Target, an SRPBCC family protein from bacteria: MRLTAAIDIAAPAEIVWRCIDEPEQIVRWVEGAVEHRYLGPRDPAHPVGQKFVQRLKQGSKVSVFEGTLIAFERLRHFAFVIPSPAYSSEAHFRLSAQGPERTHVDYAIDVTLHTGKAKIAAALLRVPLGFFVKKQMRRLEALALSLHGAGA

Starting minibinder: SDELEKLAEAVERFLEALLKNGDPDEDVVEQLFYKQIPIAIKLAQSDDDDEDEDEEIREDLRELLRKMREYSEASGESSDALEEFLEEFLEEN

Co-folded model of the target and the binder:
Amino acid sequence: MRLTAAIDIAAPAEIVWRCIDEPEQIVRWVEGAVEHRYLGPRDPAHPVGQKFVQRLKQGSKVSVFEGTLIAFERLRHFAFVIPSPAYSSEAHFRLSAQGPERTHVDYAIDVTLHTGKAKIAAALLRVPLGFFVKKQMRRLEALALSLHGAGA
Amino acid sequence: SDELEKLAEAVERFLEALLKNGDPDEDVVEQLFYKQIPIAIKLAQSDDDDEDEDEEIREDLRELLRKMREYSEASGESSDALEEFLEEFLEEN
Repeated sequence: MRLTAAIDIAAPAEIVWRCIDEPEQIVRWVEGAVEHRYLGPRDPAHPVGQKFVQRLKQGSKVSVFEGTLIAFERLRHFAFVIPSPAYSSEAHFRLSAQGPERTHVDYAIDVTLHTGKAKIAAALLRVPLGFFVKKQMRRLEALALSLHGAGA
Repeated sequence: SDELEKLAEAVERFLEALLKNGDPDEDVVEQLFYKQIPIAIKLAQSDDDDEDEDEEIREDLRELLRKMREYSEASGESSDALEEFLEEFLEEN
């Protein structure tokens, strides 16, 4: 199952990149995120393979996800995979600077379902997840605009 | 089962029609999605051999369809074809 969204943000690509890469920014726009933490030292020469943990609050429960960077082309392409028991996801952010203060973002997520009822569950998830992906892109935009306006 | 697949498909088709043909209240749509996602996760995690869990999921989907129908009727955002589809499906299930 593949879901996509695109958005134009009136901010420099450097600021949009910070929103996607920096733990302190990620928890501000990813709905329900209470922690995002890279595991171990980051290697600027070999950024792909970097692991991270994200904690998401869902009502009274906190879910913990581990992800791995699979693409890291600064200001151009940021991607990761998150495995889970029920499904796994592969998320891609592709940035294109449209000018010094304008960035186009293409977001794509591929979801692989691991259960024998995967077809049925995918039918129930497609529309709601499409809605929430678009909502998260608007939240990314709002944070990027806030950082840019504050003299980031 | 075959009924579980039909119920899930009915939910998907209703939402597609609602979003395509209407201008629904975003808060109501979001509330429907918050009810739908847990059902989908439960289904994705369920064993093929757990009939009690399957019956729970079928009943959860029937309740979700009834709420969707109530919204459609109250808002006036349904079409004749959508209402006919829901009526037939709810009467049979």

All structures and binding changes here were predicted by a computational model, and none was measured.

D48E performed about the same in silico as the starting design, which remained the reference. In the binder's loop after helix 2, D48 had only grazed target G116 and K117. The longer glutamate rested against G116 and hydrogen-bonded to its backbone, but the added contact brought no clear benefit.

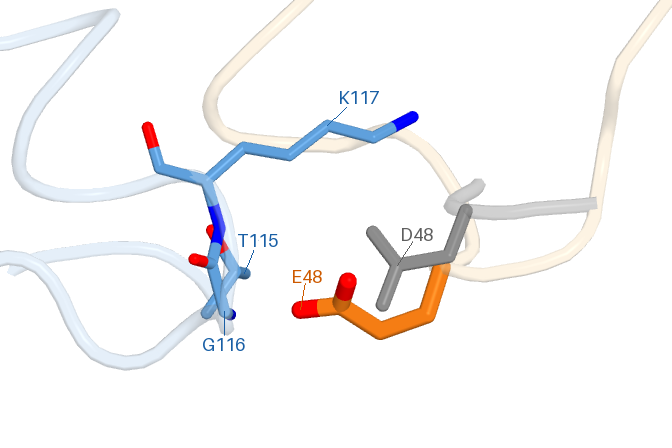
D48E beside target T115, G116 and K117, with the old side chain in gray, the new one in orange and target residues in blue. Here and below, any dashes link polar atoms that lie close in one sampled model; the description keeps to bonds found in a majority of the models.

A40G+D52E outperformed the reference in silico and replaced it. On binder helix 2, A40 had sat against target L124 and L125, which glycine hardly reached. Position 52, on helix 3, had no lasting target contact either way. Binder I37 gained target L129, while binder E26 lost its salt bridge to target R138. Removing the methyl may have let helix 2 settle differently, though neither edit was tested alone.

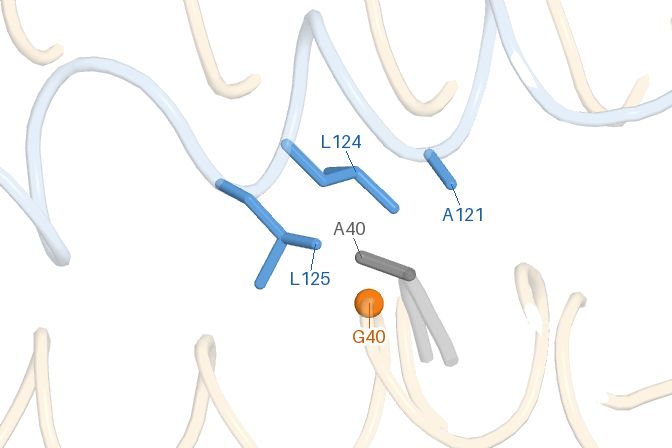
A40G with target A121, L124 and L125.

I37F was predicted to destabilize the complex. The helix 2 isoleucine had nestled among target L125, P128, L129 and F132. Phenylalanine kept all but F132, and binder Y34 lost F132 as well. A flat ring probably fitted this nonpolar patch less well than a compact, branched side chain.

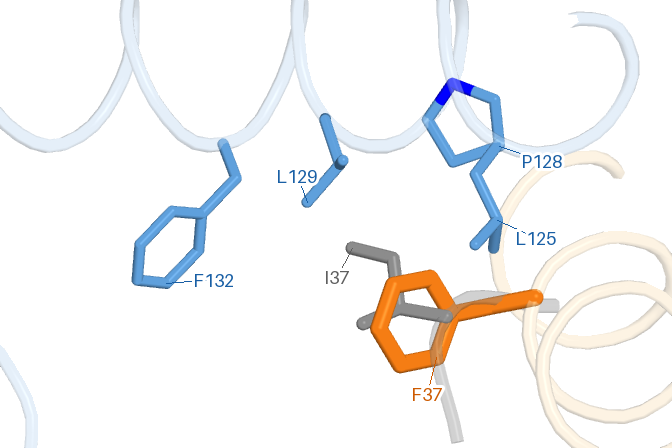
I37F with target L125, P128, L129 and F132.

The Q36H mutant was inferior by the score. Like glutamine, histidine at this helix 2 position hydrogen-bonded to the backbone of target L124 and touched P128, and it added packing against L124. However, binder F33 lost target V127, and binder E30 came near the like-charged target E31. The ring may have been accommodated at its neighbors' expense.

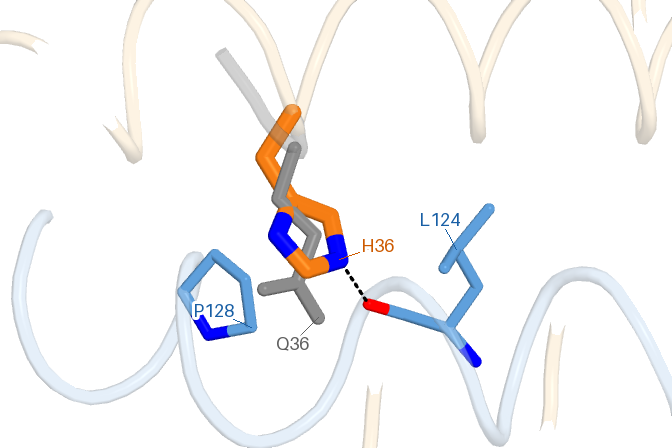
Q36H beside target L124 and P128.

E30V+F33L, both on helix 2, was expected to hurt binding. V30 traded a salt bridge with target K135 for nonpolar contact with target F131. L33 kept target P128 and F131 but lost V127. The missing charge pair was a plausible cost, although the two effects could not be separated.

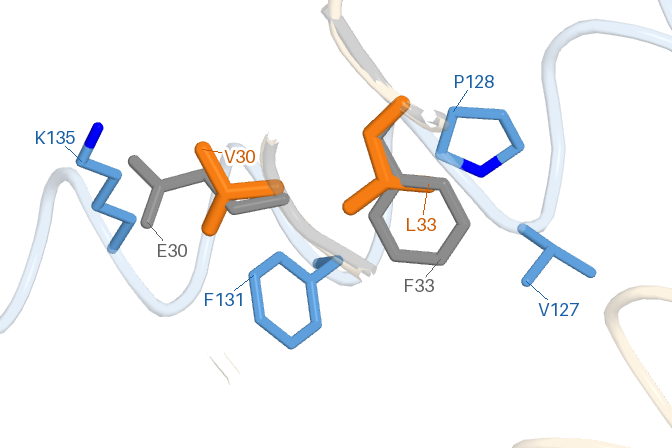
E30V+F33L with target V127, P128, F131 and K135.

I37F+L43M underperformed badly in silico. In the reference, L43 on helix 2 lay against target K117, I120 and A121. The mutant could not be placed reliably, so its contacts were unknown. I37F alone had cost less, suggesting that the flexible methionine added to the damage in this pairing.

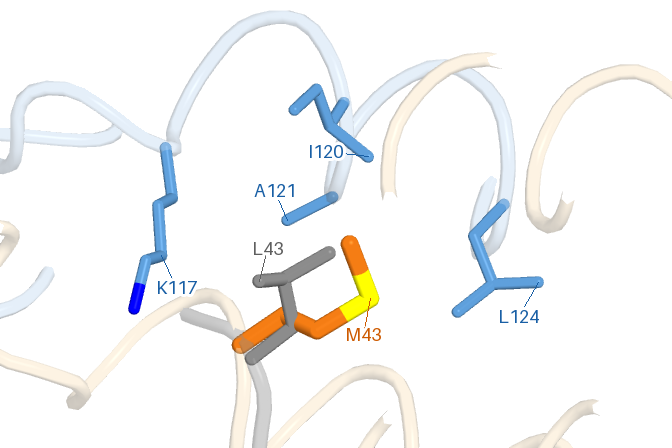
L43M with target K117, I120, A121 and L124.

L43H was predicted to destabilize the complex severely. No dependable binding arrangement emerged. A rigid, polar imidazole was presumably a poor match for the leucine's site, formed by target I120, A121 and the neighboring K117.

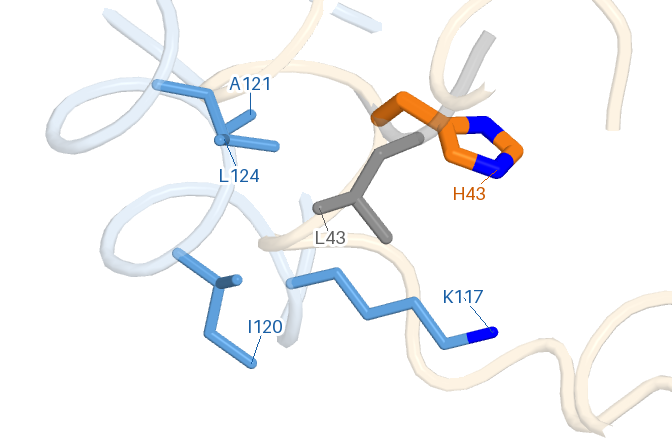
L43H laid onto the earlier design's pose, with target K117, I120, A121 and L124.

Q36Y underperformed the reference in silico. Tyrosine behaved much like histidine, keeping the hydrogen bond to the target L124 backbone and packing against L124 and P128. Again binder F33 lost target V127 and binder E30 approached target E31. The repeated pattern suggested that slender glutamine suited this position better than a ring.

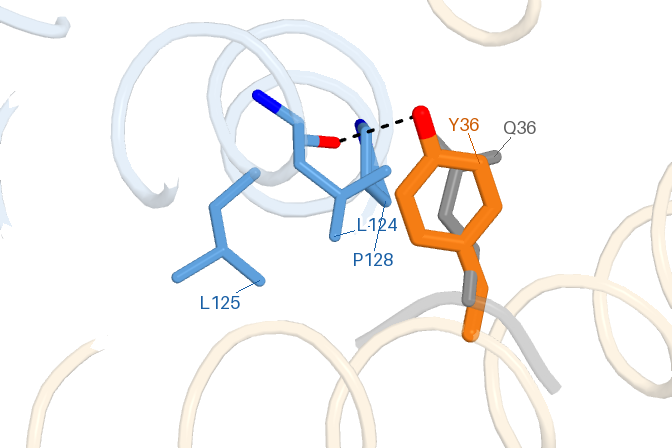
Q36Y beside target L124, L125 and P128.

By the score, L4E+A44I was inferior. E4, on helix 1, leaned on target I120, which leucine had only brushed. Near the end of helix 2, I44 touched target A86 where alanine had touched Y87. Binder D47 lost its backbone hydrogen bond to target K117, and binder Y34 lost target F132. Bulk at 44 may have displaced the adjoining loop, but a charge beside I120 could also have contributed.

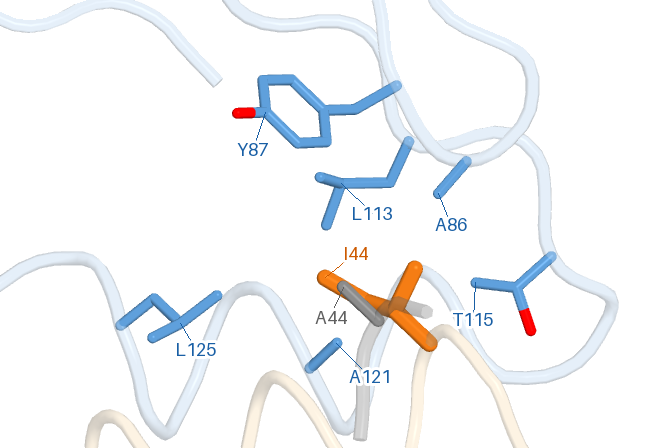
A44I with target A86, Y87, L113, T115, A121 and L125.

F33V was predicted to stabilize the complex, and it joined A40G+D52E in the reference. Valine gave up target V127 but held P128 and F131. Binder I39 now reached target L124, and binder E26 regained its salt bridge with target R138, although binder E30 moved near target E31. The smaller side chain may have let helix 2 sit more snugly along the target helix.

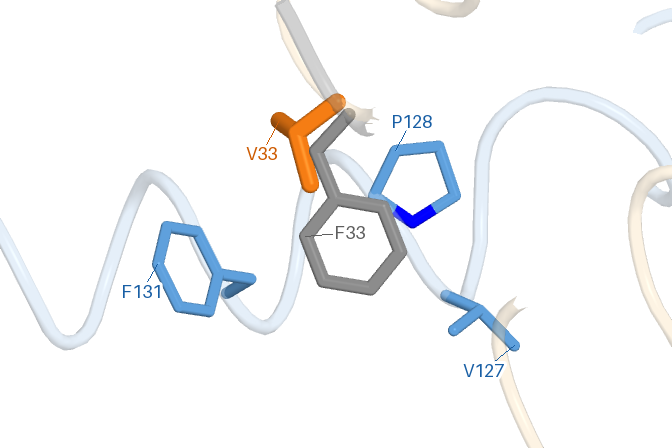
F33V with target V127, P128 and F131.

V33M+L43A underperformed the new reference in silico. M33 touched target P128 and F131, as valine had. A43 kept target A121 and formed a hydrogen bond between its backbone and that of target K117, but lost the leucine's packing against K117 and I120. Binder Y34 also lost packing against target E31. These contacts did not single out either edit.

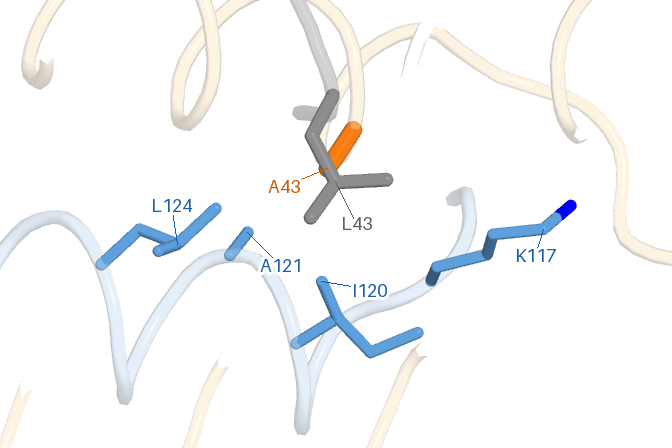
L43A with target K117, I120, A121 and L124.

L43A alone was level with the reference by the score and was not kept. Alanine again touched target A121 and made the backbone hydrogen bond with K117, perhaps offsetting the lost packing. This pointed to V33M as the liability in the preceding pair, consistent with a preference for a short side chain at 33.

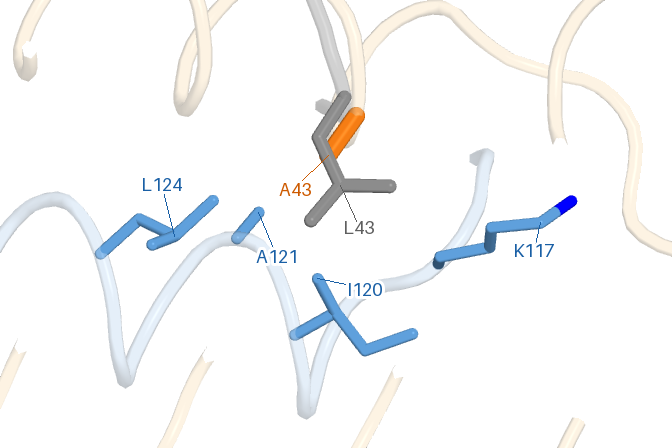
L43A as a single edit, beside target K117, I120, A121 and L124.

I39S was expected to hurt binding greatly. The helix 2 isoleucine had covered target L124, which serine scarcely reached. The salt bridges from binder E26 and E30 to target R138 and K135 also disappeared, while binder E12 and E16 paired with target R126. I39 may therefore have helped seat the whole helix, a role a small polar residue could not fill.

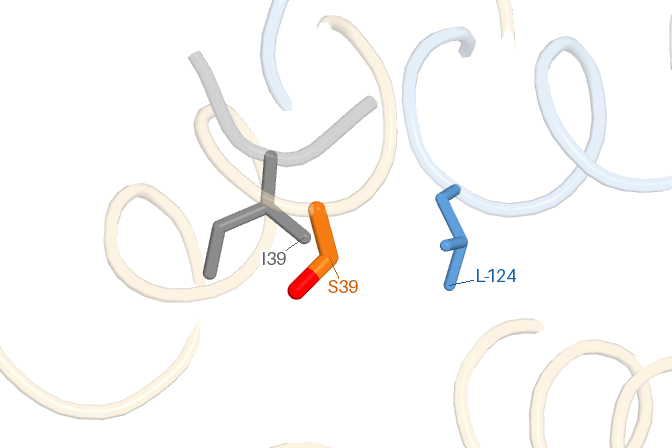
I39S beside target L124.

The L15A+D48E mutant proved inferior by the score. On helix 1, A15 kept target V127 but lost P128. E48 lost the hydrogen bond that D48 made to the target G116 backbone in this reference. D48E had been neutral earlier, which cast suspicion on the shortened leucine, but the background had changed and either edit could have mattered.

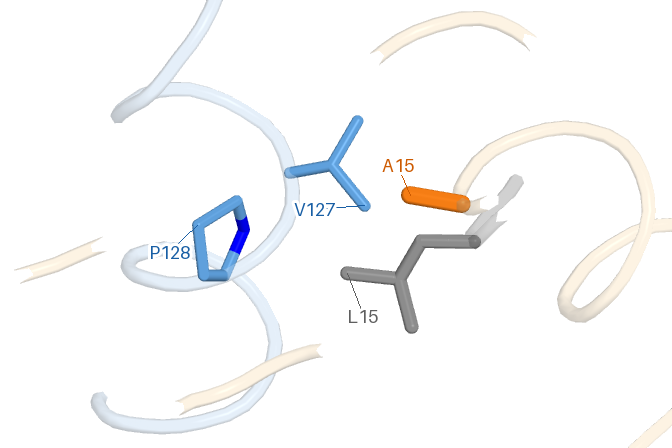
L15A with target V127 and P128.

For I37P+A44S, the model predicted a large destabilization. It found no trustworthy placement of the binder. In the reference, I37 contacted target P128, L129 and F132, and the A44 backbone hydrogen-bonded to target T115. Proline lacks the amide hydrogen that a helix relies on and probably distorted helix 2, though the serine's share was unknown.

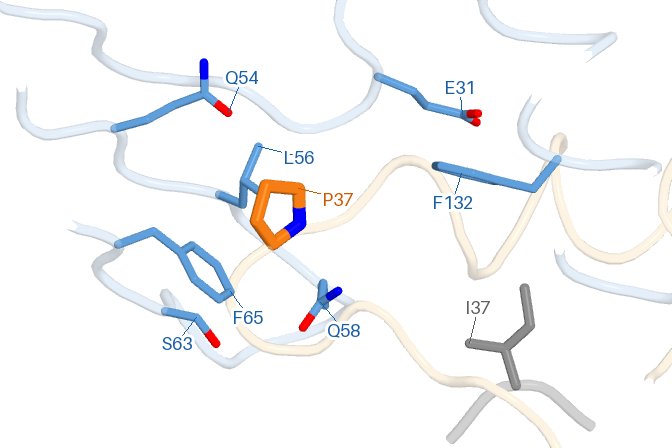
I37P laid onto the earlier design's pose, with target E31, Q54, L56, Q58, S63, F65 and F132.

E12Y+E16W, both on helix 1, underperformed in silico. Y12 kept target V127 but lost A123, and W16 barely reached V127, where glutamate had rested. Binder Q36 and I39 also stopped packing against target L124. The larger aromatic side chains thus gained no new packing partners.

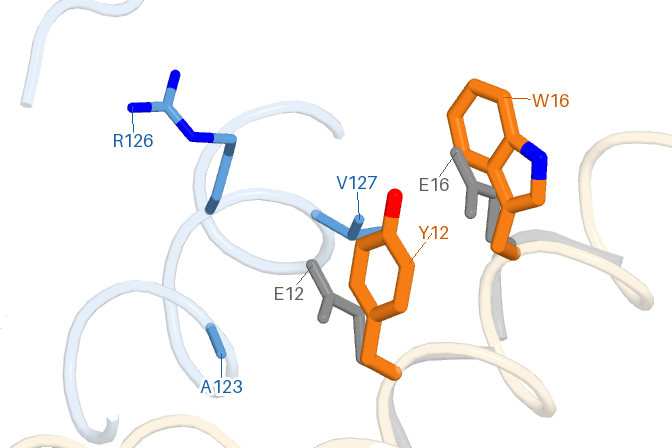
E12Y+E16W with target A123, R126 and V127.

I37T+A44L was expected to hurt binding. T37 only skimmed target L125 and P128, giving up the isoleucine's hold on P128, L129 and F132. L44 met target Y87, A118 and A121 but lost the backbone hydrogen bond to T115. The binder shifted, and its E26 parted from target R138. Less nonpolar surface at 37 and more bulk at 44 may together have tilted the helix.

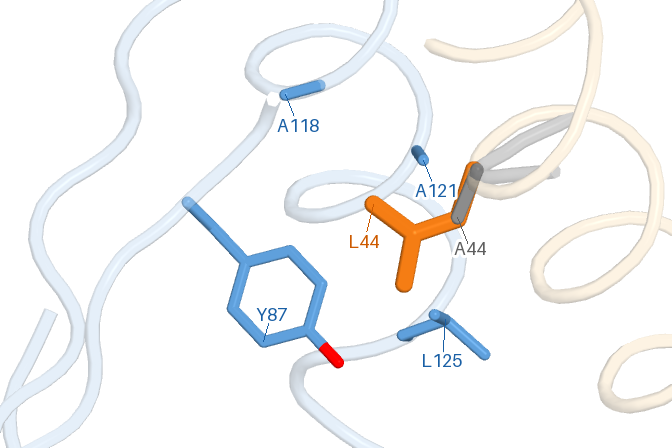
A44L with target Y87, A118, A121 and L125, the old binder laid onto the new pose.

I37W+D48K was inferior to the reference by the score. Tryptophan retained target P128, L129 and F132, but binder E26 and E30 lost their salt bridges to target R138 and K135. K48 lost the hydrogen bond to target G116 and only brushed K117. Either the bulky indole or a positive charge near that lysine could have been responsible.

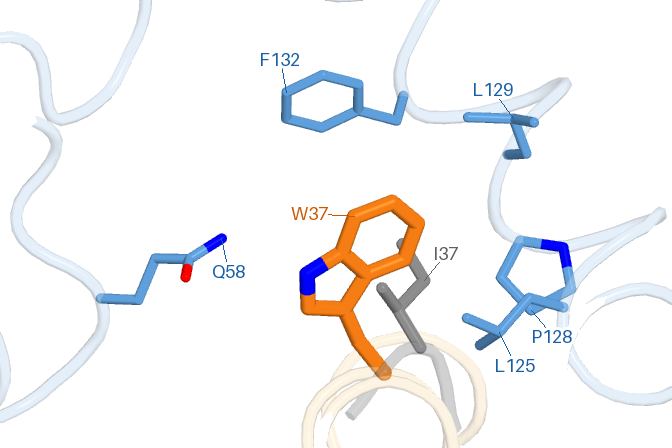
I37W with target Q58, L125, P128, L129 and F132.

The best design carried A40G+D52E+F33V, far outperformed the start in silico and had a confidently predicted interface: SDELEKLAEAVERFLEALLKNGDPDEDVVEQLVYKQIPIGIKLAQSDDDDEEEDEEIREDLRELLRKMREYSEASGESSDALEEFLEEFLEEN

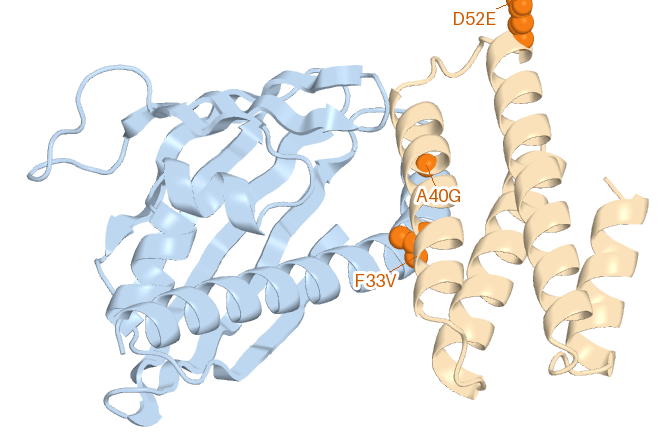
The final complex, with the target in pale blue, the binder in pale orange and side chains that differ from the start as orange spheres.

The predictions favored a binder that laid compact nonpolar side chains along the target helix from I120 to F132. On binder helix 2, that meant V33 against target P128 and F131, I37 against P128, L129 and F132, and I39 against L124, supported by binder L15 from helix 1. Glycine at binder position 40 and alanine at 44 fitted this picture, although both positions were only edited in pairs. Binder position 43 accepted leucine or alanine.

Around that core, the favored design hydrogen-bonded its Q36 to the backbone of target L124, and its residues 44 and 46 to 48 to the target's T115 to K117 loop. Its acidic E26 and E30 paired with target R138 and K135. The predictions argued most directly against histidine at binder position 43, serine at 39, rings at 36 and phenylalanine at 33 or 37. Paired edits also cautioned, less conclusively, against methionine at 33, proline at 37, bulk at 44 and aromatics at 12 and 16.